The target is a VapC family toxin from a type II toxin-antitoxin system of Candidatus Woesearchaeota. Its site is a mostly helical surface where aromatic and aliphatic side chains lie among lysines and glutamates.

Target sequence: MRYFFDTYALVEIAEGSLSYEKYLESDAVTLKDNLAELYYFLLKKYDDKTADFFLDKFSKIAVELPITFIAKAMIFKHNHTKTRFSYIDCLGYIYSLENKRIFLTGDRAFEGMENVELVR

The binder is a 114-residue nanobody, starting as: QVQLQESGGGLVQAGGSLRLSCAASGSVSDGNDKGWYRQAPGKQREFVAISDPNEGATAGSVKGRFTISRDNAKNTVYLQMNSLEPEDTAVYYCNVWLYLRIYWGQGTQVTVSA

Co-folded model of the target and the binder:
């Protein structure tokens, strides 16, 4: 299966969540923006050496966001203001739809949405 | 395939020390990152330390009280835990990373009494 790891998924994997183990064998990608969020989470909870390790580990699956997806993602955000998705949530979700990848998250804000696998 | 055997856990008083060991076997080499996680009762598993094989040195992740080390000849990674506190009470799991895939040991209990 082909996945997109959002920041929630990256954090769960870094912290050793058993719920996310089966996805580590998948064809997965993430955005550099998600890695920035991961880095900051790890920096706050642990230290810079820990954050460096996981940034390096996941950099191997980082992809660039094509410029043409920015407009689509921001239009999506504009049309979903009540859910209060972050900019990065919208970028990752639209990237996932456009590249036929399943958006992997535990964020309940995505519950019931198309192309989402919700794992807590 | 990959097998991990933790040992060295037990009961210790606050301020004490323990050394955990994890012997790895199967499809595991010196080039694979090896580390320690822990899970306290009612909490999610959390990262403790990782040994990066590229430079042969790693930083302890728990405020300088814990130090990770390795013995490549025995394919074993160690966690030296000093100045233990009751909040360190948890099951400690060894792991190894093969690229993005994680293999886990069965865990060893560490209990720190006040």
């Amino acid at each position: 299966m082909r996945y997109f790891f959002d920041t929630y998924a990256l954090v769960e994997i870094a912290e050793g969540s058993l719920s996310y183990e089966k996805y580590l064998e998948s064809d997965a990608v993430t955005l550099k923006d998600n890695l920035a969020e991961l880095y900051y989470f790890l920096l706050k909870k642990y230290d810079d050496k820990t954050a460096d390790f996981f940034l390096d580990k996941f950099s191997k699956i980082a992809v660039e966001l094509p410029i043409t997806f920015i407009a689509k993602a921001m239009i999506f955000k504009h049309n979903h203001t009540k859910t209060r998705f972050s900019y990065i949530d919208c970028l990752g979700y639209i990237y996932s739809l456009e590249n036929k990848r399943i958006f992997l998250t535990g964020d309940r804000a995505f519950e019931g949405m198309e192309n989402v696998e919700l794992v807590r | 395939q990959v097998q991990l055997q933790e040992s060295g856990g037990g009961l210790v008083q606050a301020g004490g020390s323990l050394r955990l060991s994890c012997a790895a076997s199967g499809s595991v080499s010196d080039g694979n990152d090896k580390g320690w996680y822990r899970q306290a009762p009612g909490k999610q598993r959390e990262f403790v330390a990782i040994s990066d094989p590229n430079e042969g040195a790693t930083a302890g992740s728990v405020k300088g009280r814990f130090t990770i080390s390795r013995d490549n000849a025995k394919n074993t990674v160690y966690l030296q835990m000093n100045s233990l506190e009751p909040e360190d009470t948890a099951v400690y799991y060894c792991n190894v990373w093969l690229y993005l895939r994680i293999y886990w040991g069965q865990g060893t209990q560490v209990t720190v009494s006040a």

Structures and binding outcomes here are all computed, not measured. Numbering runs sequentially along each chain, without an antibody scheme.

At the start, the binder's framework meets the target around Gly16 and Tyr46, while CDR1 and CDR2 reach target Phe53. CDR3 spans the surface from target Leu24 to Lys57 and Ile61.

## Mutant 1: D52N+R101L

D52N+R101L leaves computed binding about level, so the starting design remains the current lead. In CDR3, Leu101 gives up arginine's salt bridge to target Glu25 but lies against Glu25 and Leu24. Asn52 in CDR2 only grazes target Phe53. The salt bridge appears replaceable.

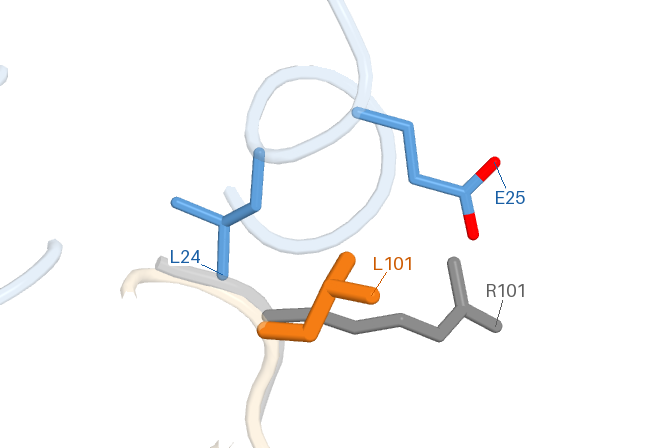
R101L beside target Leu24 and Glu25, with the old side chain gray, the new one orange and target residues blue. Here and below, any dashes link polar atoms that lie close in one sampled model; the discussion ignores those that don't recur across predictions.

## Mutant 2: L100F+R101N

L100F+R101N ranks far lower, and the complex cannot be modelled reliably. In the lead, binder Leu100 nestles among target Lys57, Phe58 and Ile61. A rigid ring may fit there poorly, though Arg101 is lost too.

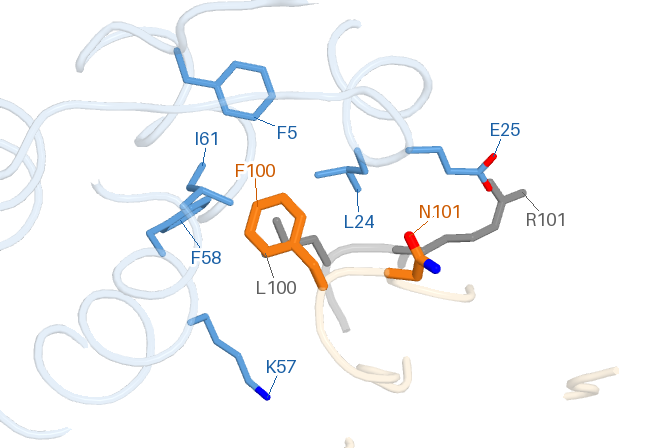
L100F+R101N with target Phe5, Leu24, Glu25, Lys57, Phe58 and Ile61.

## Mutant 3: D33Y+Y99R+L100Y

Computed binding goes down sharply with D33Y+Y99R+L100Y, leaving the binder's placement uncertain. The changes remove Asp33's salt bridge to target Lys57, put a positive charge where Tyr99 met target Lys60, and enlarge Leu100. Any could be responsible.

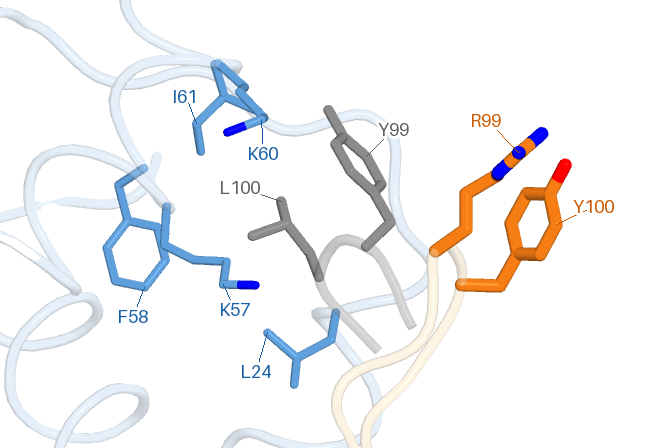
Y99R+L100Y laid onto the earlier design's pose, with target Leu24, Lys57, Phe58, Lys60 and Ile61.

## Mutant 4: I50L+R101T

I50L+R101T is predicted to impair binding. Leu50 in CDR2 keeps target Phe53 and adds Phe54, but binder Thr101 trades the salt bridge for faint contact with target Leu24 and Glu25. Losing both charge pairing and packing may outweigh the gain, though neither change is isolated.

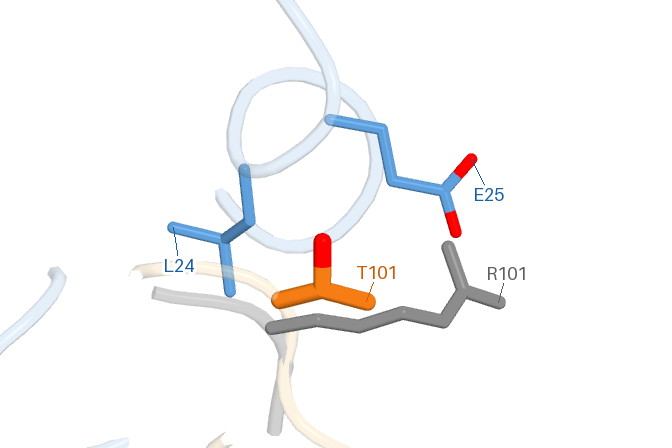
R101T near target Leu24 and Glu25.

## Mutant 5: T58V+W97Q+Y99G

T58V+W97Q+Y99G is expected to reduce affinity greatly. It strips CDR3 of the rings that lay against target Phe54, Lys57 and Lys60, while Thr58 in CDR2 had no steady partner. Without a dependable model of the complex, the cause stays open.

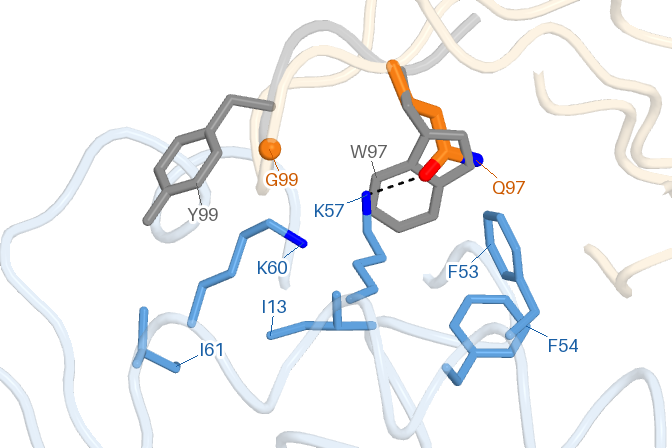
W97Q+Y99G with target Ile13, Phe53, Phe54, Lys57, Lys60 and Ile61.

## Mutant 6: I50R+Y99F

I50R+Y99F ranks much lower and yields no trustworthy arrangement. Binder Ile50 rested on target Phe53, so arginine brings charge to a hydrophobic contact. That seems more disruptive than removing binder Tyr99's hydroxyl near target Lys60, but the pair cannot be separated.

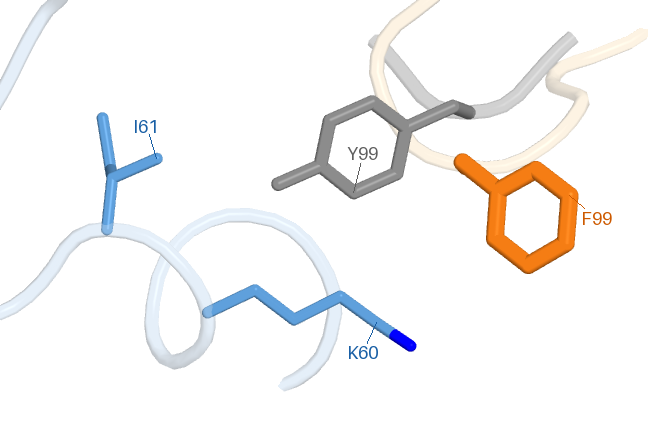
Y99F beside target Lys60 and Ile61.

## Mutant 7: A59V

A59V is predicted to improve binding and becomes the current lead. Ala59 in CDR2 had no steady contact, and valine only brushes target Asp47 and Thr50. Nearby, however, binder Thr58 now meets target Lys49 and Thr50, and binder Ser61 meets target Tyr46. The branched side chain may act indirectly, seating this stretch against the target.

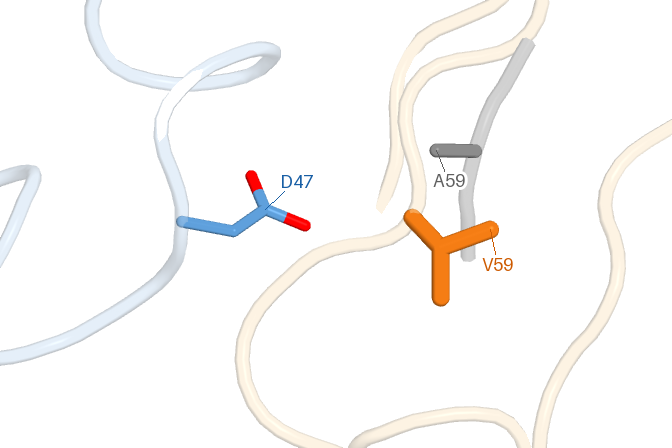
A59V near target Asp47, with the old binder laid onto the new pose.

## Mutant 8: W97Q+L100Y

W97Q+L100Y is predicted to destabilize the complex severely, and no reliable placement emerges. Binder Trp97 had covered target Phe54 and Lys57, with binder Leu100 alongside. Every mutant so far with a ring at position 100 has fared badly, which suggests a shape constraint, although each carried other changes.

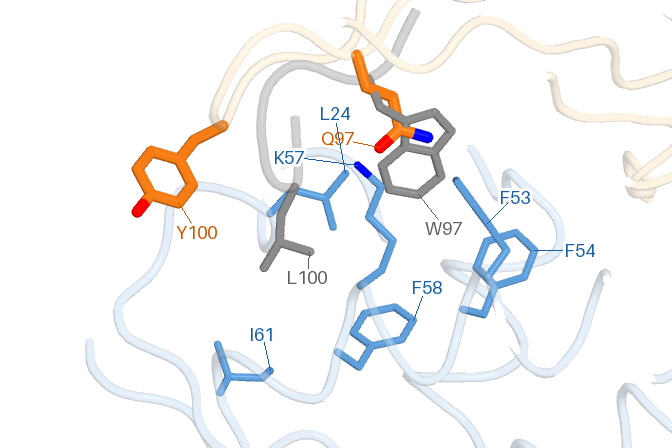
W97Q+L100Y laid onto the earlier design's pose, with target Leu24, Phe53, Phe54, Lys57, Phe58 and Ile61.

## Mutant 9: A57M+L100V

With A57M+L100V, computed binding drops steeply. Binder Val100 loses leucine's hold on target Phe58 and Ile61 and only skims Leu24 and Lys57. Met57 in CDR2 adds a glancing contact with target Lys49. The shortened reach at position 100 is the likelier cause.

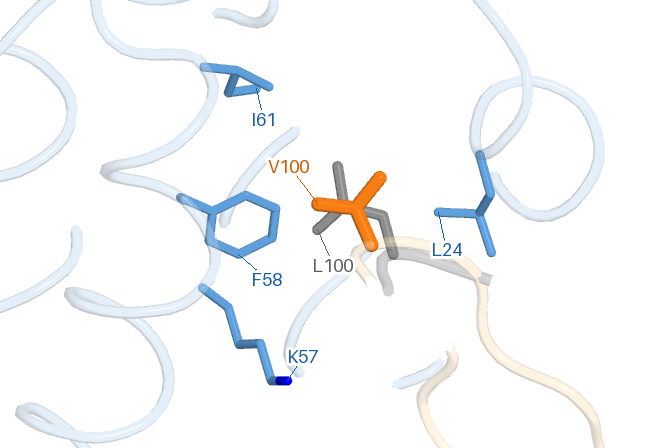
L100V with target Leu24, Lys57, Phe58 and Ile61.

## Mutant 10: W97Q+I102Q

W97Q+I102Q ranks higher, and both changes join Val59 in the current lead. In CDR3, Gln97 exchanges tryptophan's packing for a hydrogen bond to target Lys57. Binder Gln102 still lies against target Leu24 and adds a hydrogen bond to the backbone of target Ile13. These bonds apparently outweigh the lost packing, including that of binder Thr58. Glutamine at 97 is evidently acceptable in this company.

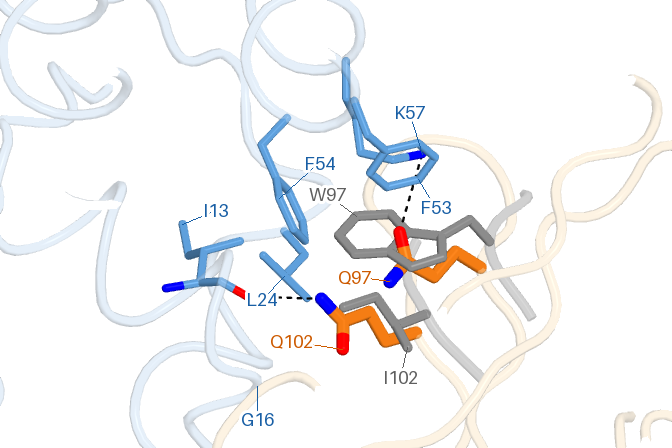
W97Q+I102Q with target Ile13, Gly16, Leu24, Phe53, Phe54 and Lys57.

## Mutant 11: T58V

T58V is expected to enhance affinity and is carried forward. Binder Thr58 made a backbone hydrogen bond to target Thr50, whereas valine sits against Thr50 and Phe53. Swapping a hydroxyl for a methyl probably suits the aromatic neighbor. Framework Phe47 also gains a backbone hydrogen bond to target Glu15.

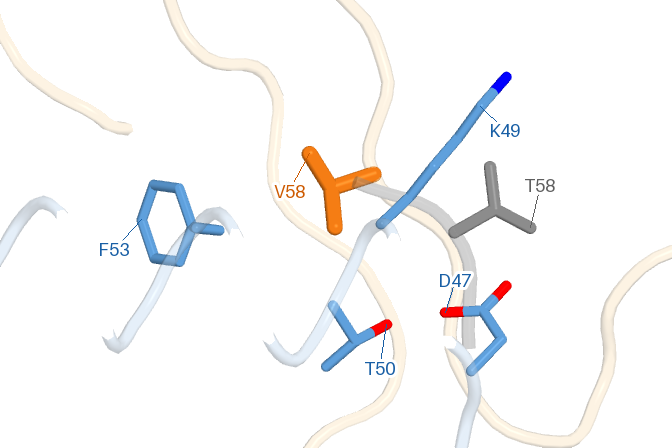
T58V with target Asp47, Lys49, Thr50 and Phe53.

## Mutant 12: D33W+Y99Q

D33W+Y99Q is predicted to impair binding greatly. Trp33 in CDR1 still meets target Phe53 but cannot form the salt bridge to Lys57, and binder Asp52 and Val58 lose their contact with Phe53. Binder Gln99 retains a backbone hydrogen bond to target Lys57 but leaves Lys60. Lost charge pairing and crowding by the indole are plausible causes.

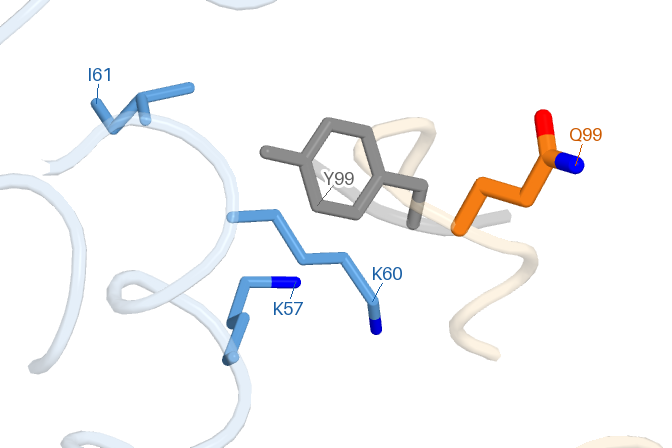
Y99Q beside target Lys57, Lys60 and Ile61.

## Mutant 13: V59A+Q97W

The double reversion V59A+Q97W ranks lower. Binder Trp97 spreads over target Phe53, Phe54 and Lys57 in place of the hydrogen bond, and binder Ala59 meets target Tyr46. Meanwhile binder Val58 parts from target Phe53, and binder Gln102 from target Leu24. Contacts are both gained and lost, so they do not clearly explain the result.

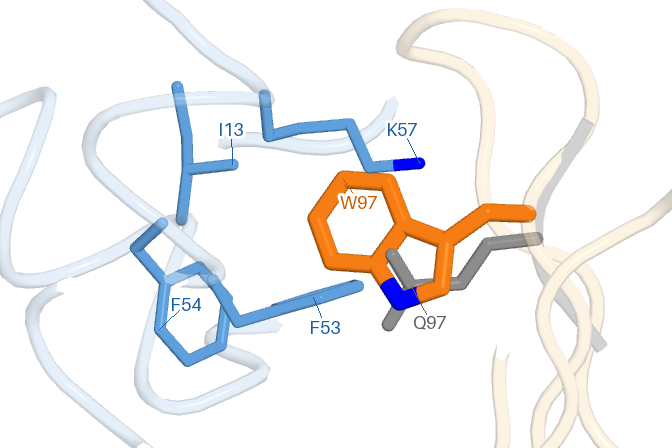
Q97W with target Ile13, Phe53, Phe54 and Lys57.

## Mutant 14: E55D+Y99G+R101V

Computed binding goes up with E55D+Y99G+R101V, which becomes the current lead. Binder Gly99 loses target Lys60 but keeps the backbone hydrogen bond to Lys57, which needs no side chain. Binder Val101 rests against target Glu25 without a salt bridge, and CDR2 position 55 still has no steady contact. Binder Leu100 regains target Ile61, so a slimmer CDR3 may settle more closely, though no single change can be credited.

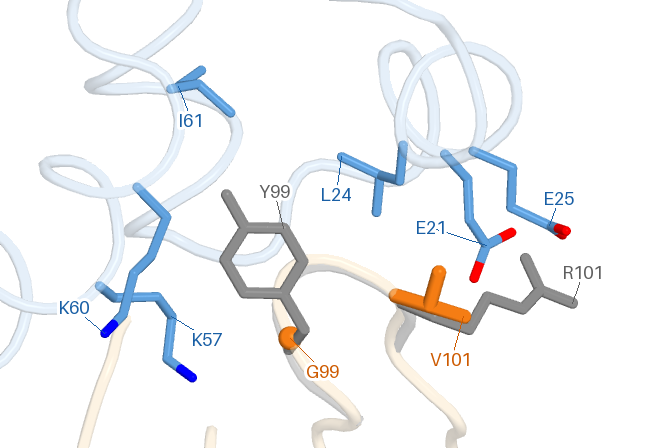
Y99G+R101V with target Glu21, Leu24, Glu25, Lys57, Lys60 and Ile61.

## Mutant 15: A57Y+V58Y

A57Y+V58Y is predicted to destabilize the complex markedly. Binder Tyr57 leans on target Lys49 and Phe53 but lacks alanine's backbone hydrogen bond to Lys49. Binder Tyr58 hardly reaches target Asp47 and Thr50, and framework Phe47 loses its backbone hydrogen bonds to target Glu15 and Tyr46. The adjacent rings may be too bulky for CDR2 to stay seated.

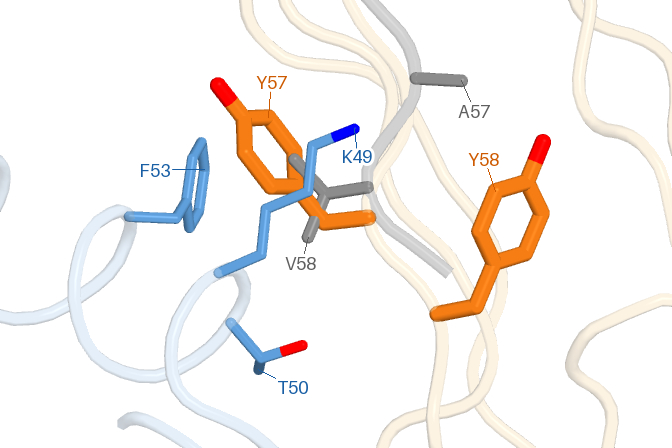
A57Y+V58Y with target Lys49, Thr50 and Phe53, the old binder laid onto the new pose.

## Mutant 16: Q102V

Q102V is expected to reduce affinity. Valine has no amide to bond with the backbone of target Ile13, and it only grazes target Glu21 and Leu24. Binder Asp33 also loses its salt bridge. This single change supports a role for glutamine's length and polar tip.

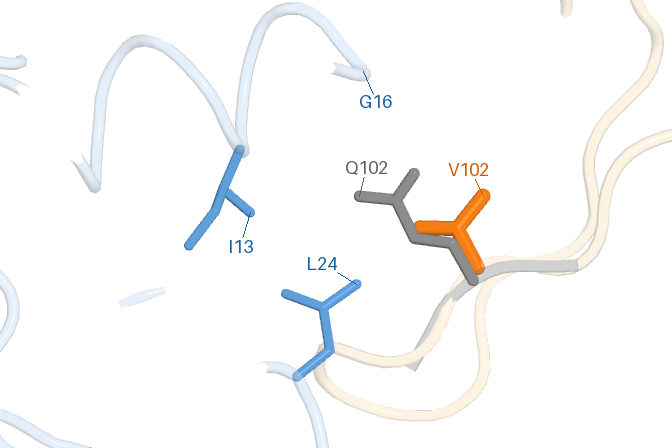
Q102V near target Ile13, Gly16 and Leu24.

## Mutant 17: L100V

L100V alone ranks far lower. Valine withdraws from target Lys57, Phe58 and Ile61, leaving a faint contact with Leu24. Binder Asp33's salt bridge and binder Gln102's hydrogen bond disappear too, suggesting that leucine anchors more than its own surroundings.

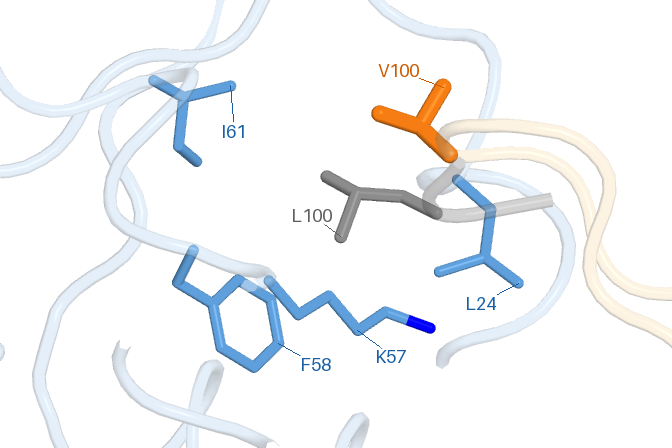
L100V among target Leu24, Lys57, Phe58 and Ile61.

## The final design

Mutant 14 is the overall best, with predicted binding far above the start. It carries E55D+T58V+A59V+W97Q+Y99G+R101V+I102Q, and its interface is modelled with confidence.

Final sequence: QVQLQESGGGLVQAGGSLRLSCAASGSVSDGNDKGWYRQAPGKQREFVAISDPNDGAVVGSVKGRFTISRDNAKNTVYLQMNSLEPEDTAVYYCNVQLGLVQYWGQGTQVTVSA

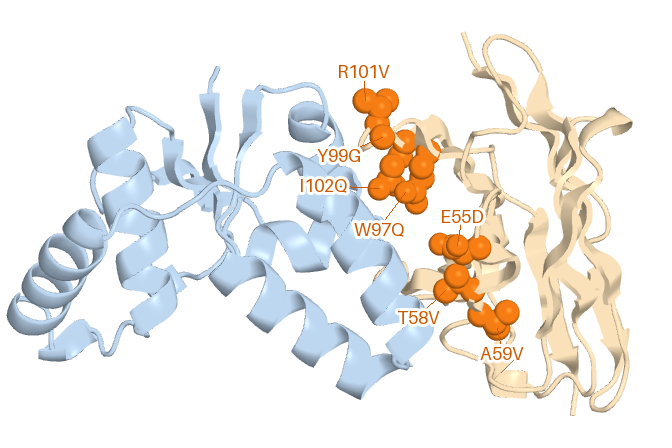
The final complex, with the target pale blue, the binder pale orange and side chains that differ from the start as orange spheres.

## What the target wants

The predictions favor leucine at binder position 100, filling the space among target Lys57, Phe58 and Ile61. Around it they favor well-placed polar groups: binder Asp33, Gln97 and the backbone at 99 engage target Lys57, while binder Gln102 reaches the backbone of target Ile13. Small residues can serve at binder positions 99 and 101, and the salt bridge to target Glu25 is optional.

In CDR2, the predictions favor compact hydrophobic side chains, with Ile50 and Val58 against target Phe53 and Val59 beside them. Framework Tyr37, Arg45, Phe47 and Trp104 also carry the modelled interface, though they are never varied.

The clearest things to avoid are valines at binder positions 100 and 102. Combined changes also argue, less directly, against rings at 33 or 100, paired tyrosines at 57 and 58, and arginine at 50.